The target is a LuxR family transcriptional regulator from Budviciaceae, possibly just one domain of the protein. Its site runs from an extended N-terminal segment, across a largely hydrophobic patch of strand and helix, to charged flanks.

Target sequence: MEFFKYDLGIKQSLEQSLKDFGIKRYSYFLSQKSINSSPLVISNYPTEWVSGYMDAELYLIDPVFLSAKQTILPFAWSEISSPDKPWGGGEVLKFAQQHNLFDGYTFTIHDNNNHMALLSFCNIDEDQDFHCNIRKYKAEIQLLLNYTHDEIIKTILNYQLANKQCILSSREIEILQWVSLGKTYVESAIILGIRERTIKFHMKNIVNKLNVSNAKHAIKKAIELDLLD

The starting design is a 90-residue minibinder: MTEEELEEALEEIKELIRRAKSPERRREIYKKIGKAARRADIEAGLETPPAAIYLQPNGVNLFVDPENKELIEALKDKFEEAIEEIREEE

Here is the predicted structure of the unmutated complex.
Amino acid sequence: MEFFKYDLGIKQSLEQSLKDFGIKRYSYFLSQKSINSSPLVISNYPTEWVSGYMDAELYLIDPVFLSAKQTILPFAWSEISSPDKPWGGGEVLKFAQQHNLFDGYTFTIHDNNNHMALLSFCNIDEDQDFHCNIRKYKAEIQLLLNYTHDEIIKTILNYQLANKQCILSSREIEILQWVSLGKTYVESAIILGIRERTIKFHMKNIVNKLNVSNAKHAIKKAIELDLLD
Amino acid sequence: MTEEELEEALEEIKELIRRAKSPERRREIYKKIGKAARRADIEAGLETPPAAIYLQPNGVNLFVDPENKELIEALKDKFEEAIEEIREEE
């Protein structure tokens, strides 16, 4: 199946926990750290907000998003504001003005699967208790992000494993991994306990399956497609 | 069935991403597909849970309420439109 059921349990559980902490508005963003991906967004912000932000690709220049790449600690948005670089420029500033996005707080996670996530809260409703609730429940919020991220990323990783099997076989991946590390076909054959001509046969199949011209291009393409460890 | 047609559209999107000739072209595809999904959310209604889509070089993950038949049909229609536009550019 090429798509996952929208697990209302994930969204509902997240929102209920945040409500228990006195937090009404949130956005969860999932992104890859080393590959340009289009972020996954789960949010209870208005659809107009989410659509405008995502269509304009504001996450590429948003100082909140950029700062989250650099820290494992939560931060208030006031901590990253600078007179020299207000909101990363015109489009982000205009968007922030349109949606009253000046007072907020962001939690981050960086995992060992080349992904990161942000859980951001914007005080759109101007709640007087907003920062107090964040301080009070800071540890609980961080743990909530960790559980939510783990559930989402496990779903995505299971899909990626299935996709790797559809593109290249397990044997083809093994062979390409050794060749990508600079092993010759002879060396790869010794490591894997097979004949060199078997390596050459699989390399031909790999090149054909990836629609490339040679082994060097196959390695590059496989890295682009995240097929190698 | 509309769900089967949506699955077919997602498979076509995955293939377009996989065969993209450059990282820049892949980003253009992401932008068009992401925009299509968000258009479908708007068309299906602002009071239902929106779809969420994650686009990567190695695949597509669509999170959608399977009981929201209107959103599923809108997603299929918008993805089919985006796929045609992308193919015409190639």
């Amino acid at each position: 199946m090429e798509f996952f059921k929208y697990d209302l349990g994930i969204k509902q559980s997240l929102e209920q926990s945040l409500k228990d902490f006195g937090i009404k508005r949130y956005s969860y963003f999932l992104s890859q750290k080393s590959i340009n991906s289009s972020p996954l967004v789960i949010s209870n912000y208005p659809t107009e907000w989410v659509s405008g932000y995502m269509d304009a690709e504001l996450y590429l220049i948003d100082p909140v998003f950029l700062s989250a790449k650099q820290t494992i600690l939560p931060f208030a948005w006031s901590e990253i504001s600078s007179p020299d670089k207000p909101w990363g420029g015109g489009e982000v500033l205009k968007f922030a003005q349109q949606h009253n996005l000046f007072d907020g707080y962001t939690f981050t996670i960086h995992d060992n699967n080349n992904h990161m996530a942000l859980l951001s809260f914007c005080n759109i409703d101007e709640d007087q208790d907003f920062h107090c609730n964040i301080r009070k429940y800071k540890a609980e919020i961080q743990l909530l992000l960790n559980y939510t991220h783990d559930e989402i990323i496990k779903t995505i990783l299971n899909y990626q494993l299935a996709n790797k099997q559809c593109i290249l076989s397990s044997r083809e991946i093994e062979i390409l991994q050794w060749v990508s590390l600079g092993k010759t076909y002879v060396e790869s054959a010794i490591i894997l306990g097979i004949r060199e001509r078997t390596i050459k046969f699989h390399m031909k199949n790999i090149v054909n399956k990836l629609n490339v011209s040679n082994a060097k291009h196959a390695i590059k393409k496989a890295i682009e497609l995240d097929l190698l460890d | 069935m509309t769900e089967e047609e949506l699955e077919e559209a997602l498979e076509e999107i995955k293939e377009l991403i996989r065969r993209a000739k450059s990282p820049e072209r892949r980003r253009e595809i992401y932008k068009k597909i992401g925009k299509a999904a968000r258009r479908a959310d708007i068309e299906a209604g602002l009071e239902t849970p929106p779809a969420a889509i994650y686009l990567q070089p190695n695949g597509v993950n669509l999170f959608v309420d399977p009981e929201n038949k209107e959103l599923i049909e809108a997603l299929k229609d918008k993805f089919e439109e985006a796929i045609e536009e992308i193919r015409e550019e190639e």

However plausible they look, the structures and binding effects described here are all predictions, and none has been measured.

The binder's first helix lies against target Phe3, its second offers arginines to target Asp55, Glu57 and Glu224, and its strands set Tyr54 and Phe63 around target Leu40. Each step applies swaps to the running best, initially this design.

Variant L6A/R38Y is predicted to be a badly compromised binder, with no reliable placement on the target. In the starting design, Leu6 touches target Phe3, while Arg38, on the second helix, lies along target Ser51 and Met54 and pairs with Asp55. Alanine has less reach and tyrosine has no positive charge, so either could be responsible.

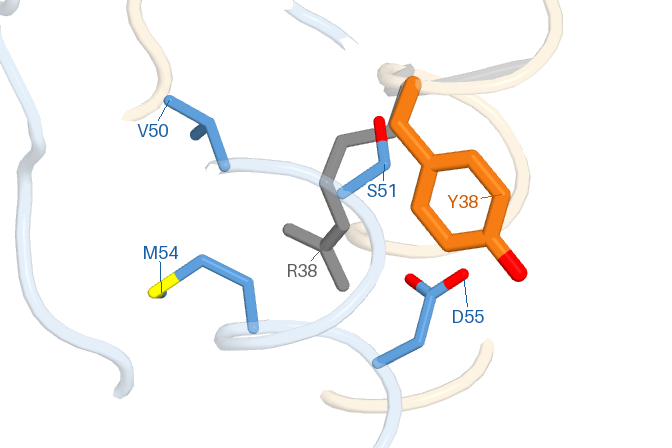
R38Y overlaid on the earlier pose near target Ser51, Met54 and Asp55, with the old side chain gray, the new one orange and target residues blue. Here and below, any dashes link polar atoms that lie close in one sampled model; the discussion ignores those that don't recur across predictions.

Next is R38Q/Y54Q/V60L, and the predicted call is much weaker binding, with no trustworthy pose. Binder Tyr54 normally sits among target Leu30, Leu40 and Ile156 and hydrogen-bonds to His115. Glutamine probably fills that space poorly, but the Arg38 salt bridge goes too, and the swap at peripheral Val60 cannot be judged separately.

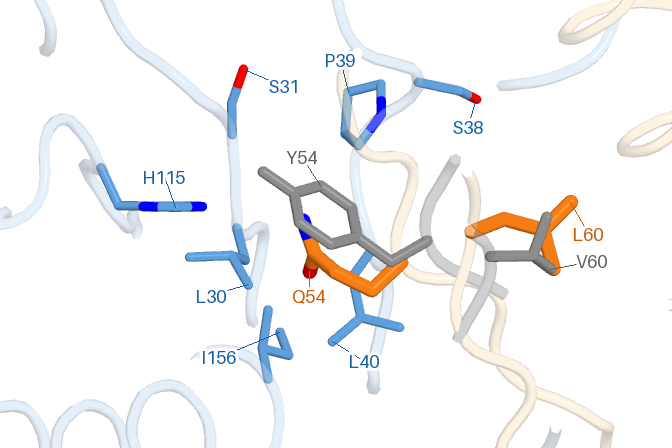
Y54Q and V60L overlaid on the earlier pose, with target Leu30, Leu40, His115 and Ile156.

Here is what R38G/I53V/N61L does: it lowers predicted affinity. Binder Gly38 gives up the bridge to target Asp55 and may loosen its helix. On the strands, Val53 remains marginal, Leu61 adds target Ile156 to the Tyr159 contact, and Leu55 loses its backbone bond to target Ser38. The losses apparently outweigh the added hydrophobic contact.

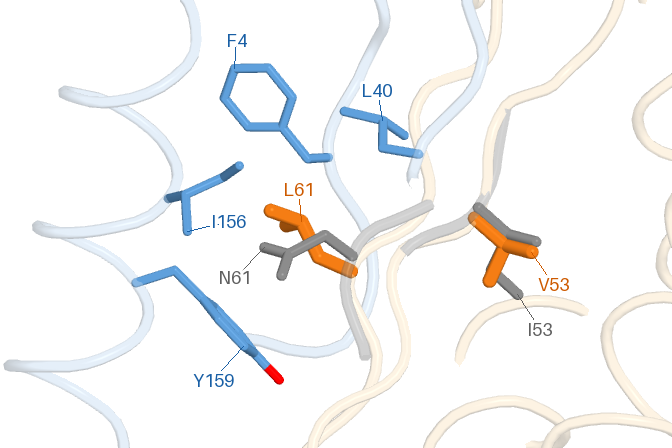
N61L and I53V with target Phe4, Leu40, Ile156 and Tyr159.

With Q56G/L62I in place, the binder is expected to bind about the same. Gly56 drops the hydrogen bond to target Gln160, and Ile62 loses the Phe3 contact and the backbone bond to Phe4. Elsewhere, binder Pro49 picks up target Lys11 and Thr47. Either the lost contacts matter little or the gains offset them.

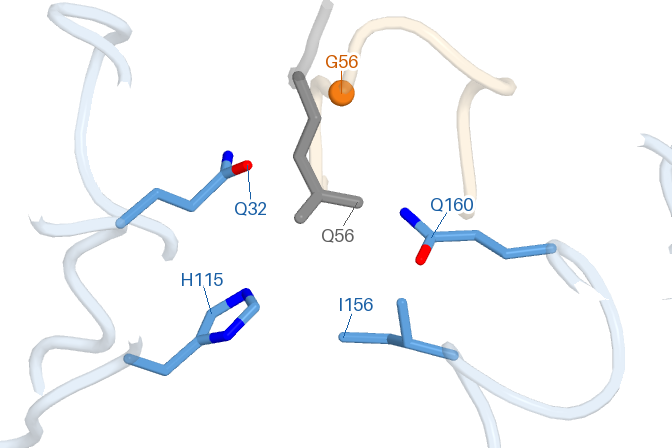
Q56G with target Gln32, His115, Ile156 and Gln160.

Variant Q56S/N58P comes out as a weaker binder in the prediction. Ser56 only grazes target Gln160, Pro58 offers little to Ile167, and binder Tyr30 leaves target Ser37 and Ser38. Since glycine was tolerated at 56, I suspect proline's constraint on the loop between the strands, though it is not isolated.

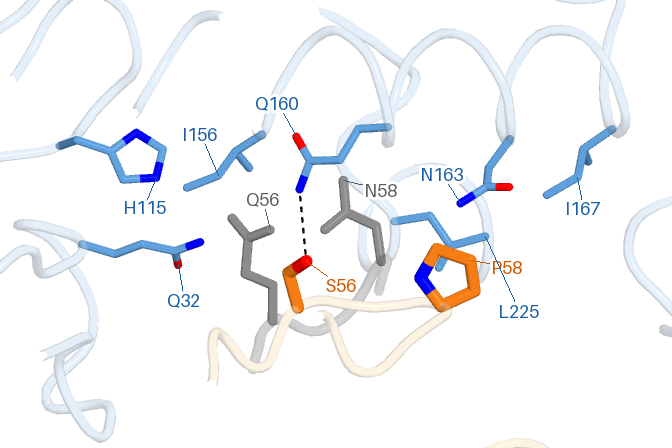
Q56S and N58P with target Gln32, Gln160, Ile167 and Leu225.

For K31R/N58Q, the predicted call is stronger binding. The longer Gln58 rests against target Gln160, which asparagine only brushed, and nearby binder Pro57 and Asn61 gain target Asn36 and Ile156. Arg31, on the second helix, touches target Glu57 but lacks lysine's salt bridge. A better-seated loop may explain the gain, and both swaps enter the running best.

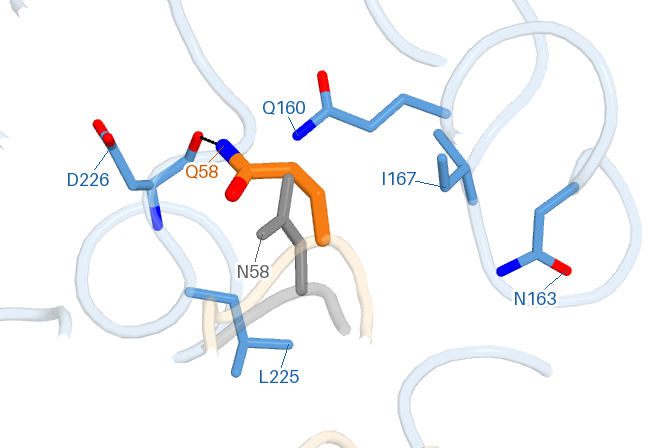
N58Q with target Gln160, Asn163, Leu225 and Asp226.

The effect of R18I/Q56L/G59L is a steep fall in predicted affinity, leaving the pose uncertain. Binder Arg18, on the first helix, had been hydrogen-bonding to the backbone of target Lys209, which an isoleucine side chain cannot do. Gln56 and Gly59 made only light contact, so leucines there may crowd the turn or hinder its folding.

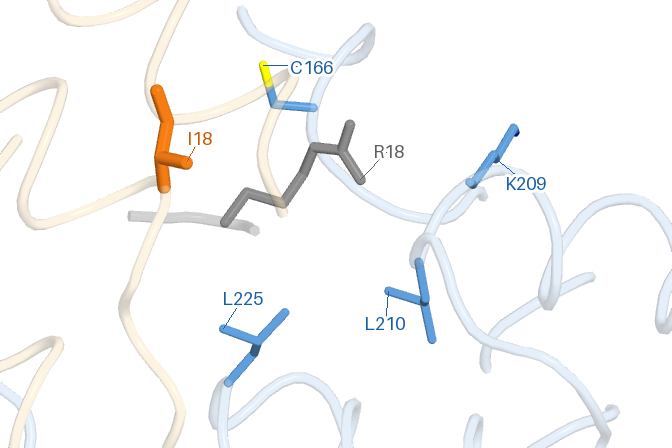
R18I overlaid on the earlier pose, with target Cys166, Lys209, Leu210 and Leu225.

Carrying R38G/V60A/F63K, the binder is expected to bind far worse and finds no convincing position. Phe63, on the second strand, had nestled against target Tyr6, Leu40 and Thr155, an unwelcoming place for lysine's charge. Gly38 has already appeared without loss of the pose, which points toward Lys63, although Ala60 may contribute.

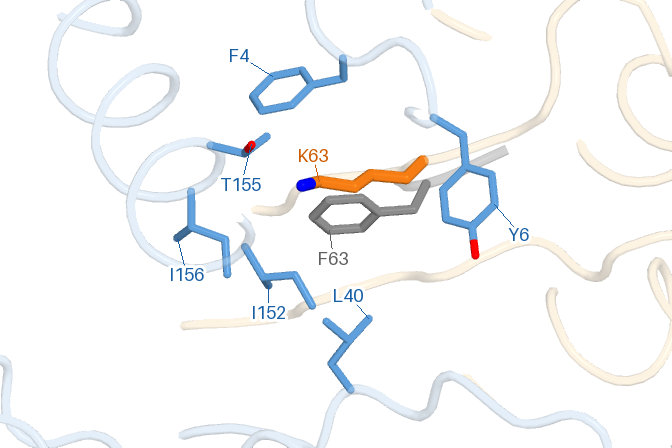
F63K overlaid on the earlier pose, with target Phe4, Tyr6, Leu40 and Thr155.

Variant S22A/K35S/F63Q is modelled as a severely compromised binder, again without a dependable pose. Binder Ser22 had no persistent target contact and Lys35 only skimmed Asp55. That leaves the loss of the Phe63 ring as the likeliest cause, suggesting that even a neutral polar side chain suits this patch poorly.

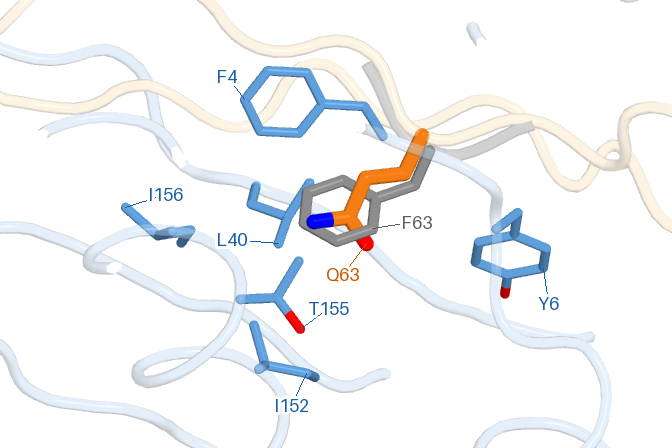
F63Q overlaid on the earlier pose, with target Phe4, Tyr6, Leu40 and Thr155.

On R18H/P49N/Q58N, the predicted call is no real change. His18 trades target Lys209 for Asn163 and Ile167. In the loop before the strands, Asn49 leaves target Thr47 and Val50 for Leu8 and Lys11, and binder Glu47 loses its bonds to Thr47. Asn58 hydrogen-bonds to target Gln160, so glutamine is not uniquely suitable there. The exchanges seem to balance.

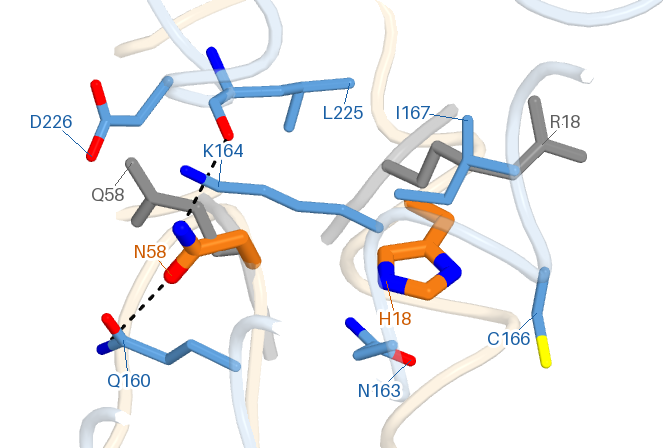
Q58N and R18H with target Gln160, Asn163, Ile167 and Leu225.

What K35E/D41Q/L46A does is raise predicted affinity. The swapped residues hardly explain it: Glu35 puts a like charge near target Asp55, Gln41 stays at the fringe of Thr47, and Ala46 keeps the same backbone bond to it. The benefit may be indirect, as binder Pro49, Leu55 and Gln56 gain target Lys11, Ser38 and Gln32, respectively. All three swaps are carried forward.

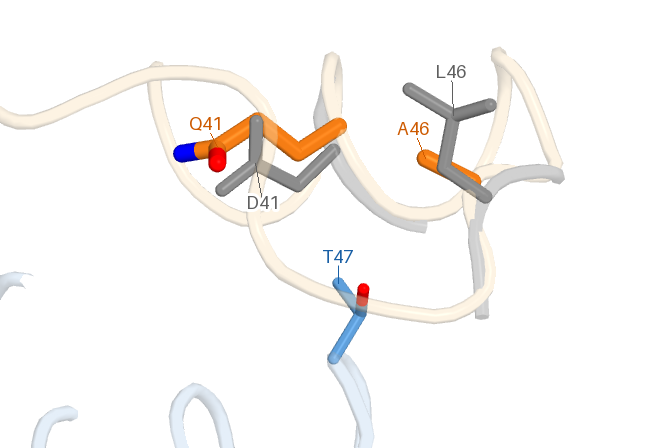
L46A and D41Q beside target Thr47.

With Q58G/N61V/F63V, the binder is expected to bind much more poorly, and its placement becomes unreliable. Gln58 had been touching target Gln160, Leu225 and Asp226, and Asn61 lay against Ile156 and Tyr159. Val63 is hydrophobic but probably too short to replace the ring against target Tyr6 and Leu40, though the other swaps could share the blame.

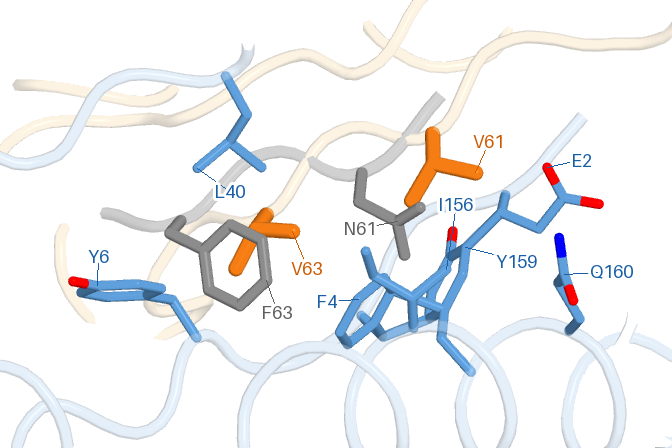
F63V and N61V with target Phe4, Tyr6, Leu40, Ile156 and Tyr159.

Variant R18N/I72R is predicted to be roughly equivalent to the running best. Asn18 loses the bond to target Lys209 but keeps the Ile167 contact and its own backbone bond to Lys221. Position 72, on the third helix, stays clear of the interface. As with histidine earlier, arginine appears dispensable at 18.

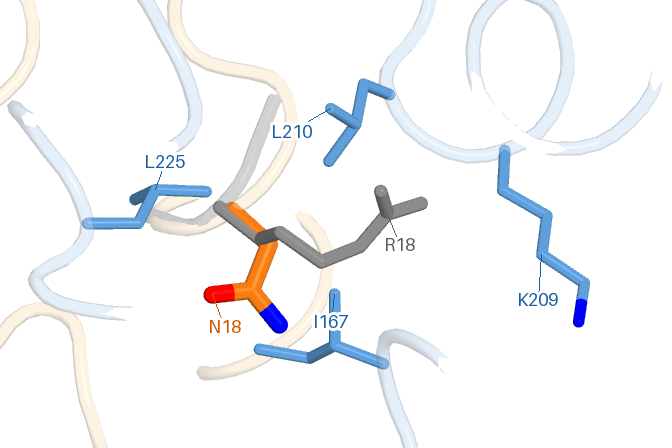
R18N with target Ile167, Lys209, Leu210 and Leu225.

Turning to R38L/Q58V/V64L, the predicted call is sharply reduced binding, with no settled pose. Leu38 cannot pair with target Asp55, and Val58 puts a branched hydrophobe where glutamine met the partly polar surroundings of Gln160 and Asp226. Binder Val64 bonded to target Tyr6 through its backbone, which leucine could in principle preserve. The cause remains unresolved.

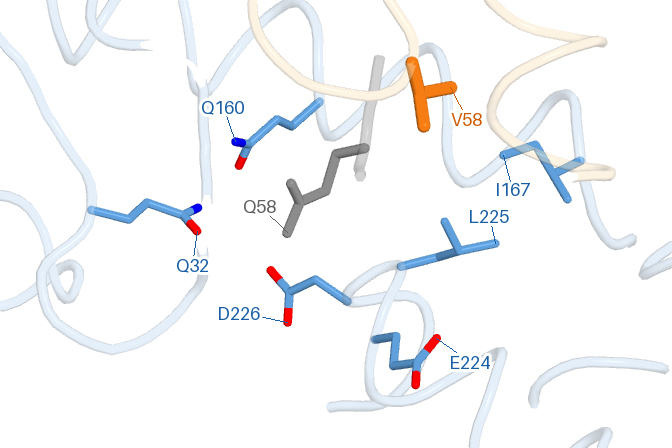
Q58V overlaid on the earlier pose, with target Gln160, Ile167, Leu225 and Asp226.

As for K14N/Y30W/N61L, it increases predicted affinity. Trp30, on the second helix, shifts from target Ser37 and Ser38 to cover Ile35, Asn36 and Ser37. Leu61 adds target Phe4 to Ile156 and Tyr159, a natural setting for a hydrophobe, and binder Tyr54 gains a hydrogen bond to target Gln32. Together these may outweigh Asn14 losing lysine's bond to target Asn163. All three join the running best, although N61L earlier belonged to a losing combination.

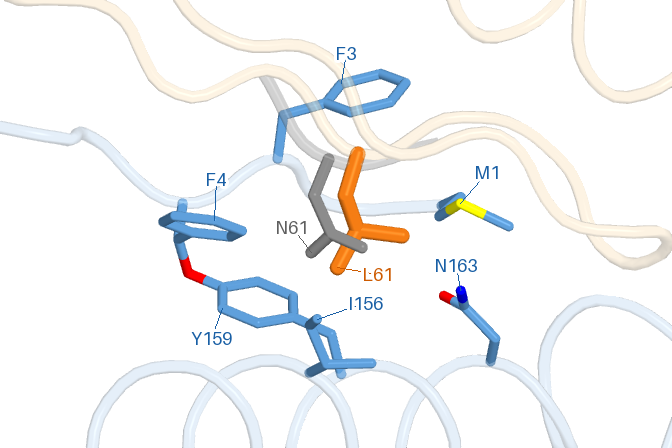
N61L with target Phe3, Phe4, Ile156 and Tyr159.

With E35K/E47K/P49L in place, binding is expected to hold steady. Lys35 removes the like charge near target Asp55 without forming a bridge. Binder Lys47 keeps the backbone bonds to target Thr47, and Leu49 retains proline's contacts while adding a backbone bond to Thr47. This loop seems to rely mainly on its backbone.

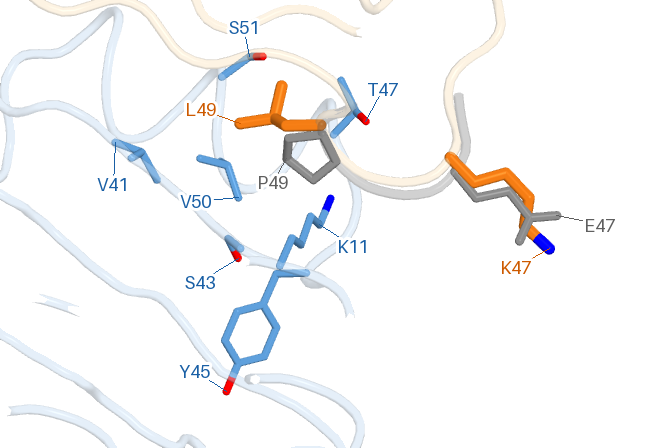
P49L and E47K with target Lys11, Thr47, Val50 and Ser51.

Variant R18E/R38F/F63W is computed to be a poorer binder. Glu18 loses its hold on target Ile167 and Lys221. Phe38 covers target Val50, Ser51 and Met54 but forfeits the Asp55 bridge. Trp63 keeps target Tyr6 and Leu40, exchanging Phe4 and Thr155 for Ile156. An aromatic at 63 may be what preserves the pose, but the decline cannot be assigned to one swap.

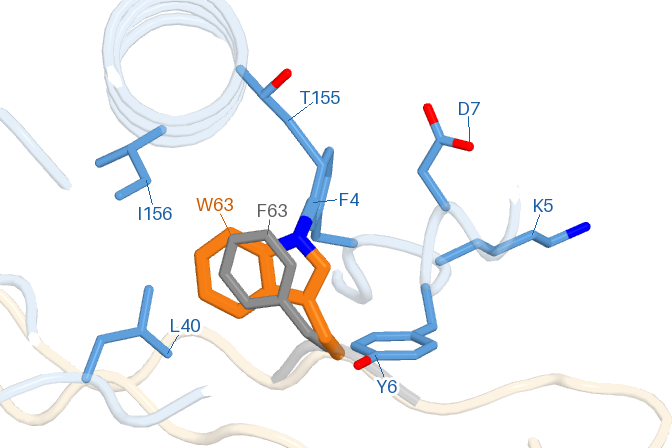
F63W with target Phe4, Tyr6, Leu40, Thr155 and Ile156.

The best design overall carries K14N/Y30W/K31R/K35E/D41Q/L46A/N58Q/N61L. It is predicted to bind far better than the start, with a confidently modelled interface.

Final sequence: MTEEELEEALEEINELIRRAKSPERRREIWRKIGEAARRAQIEAGAETPPAAIYLQPQGVLLFVDPENKELIEALKDKFEEAIEEIREEE

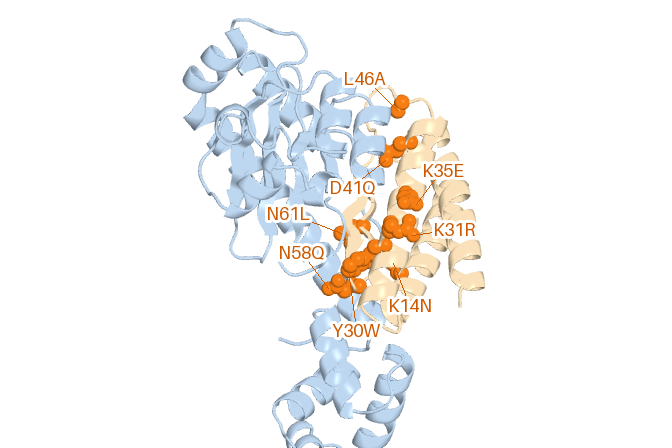
The whole final complex, with the target pale blue, the binder pale orange and side chains that differ from the start as orange spheres.

Because the swaps always came in groups, the preferences at single positions are inferences. The predictions favor an aromatic core on the binder's strands: Tyr54 against target Leu30, Leu40 and Ile156, with hydrogen bonds to Gln32 and His115, and Phe63 against target Phe4, Tyr6, Leu40 and Thr155. They also favor Arg38, which combines a long nonpolar stem for target Met54 with a charge for Asp55. Every variant that replaced any of these three fared worse.

Around that core, the predictions support Leu61 beside target Tyr159, a broad ring at binder 30 over target Ile35 to Ser37, an amide side chain at 58, and arginines at 26, 27 and 39 facing the acidic flanks. Backbone bonds to target Tyr6 and Thr47 persist in the best design. Binder positions 35, 47 and 49 accept varied side chains, and 18 tolerates arginine, histidine or asparagine. What the predictions argue against is a polar or small residue at 63, loss of the ring at 54 or the charge at 38, and, more tentatively, proline, glycine or valine at 58 and bulky hydrophobes at 56 and 59.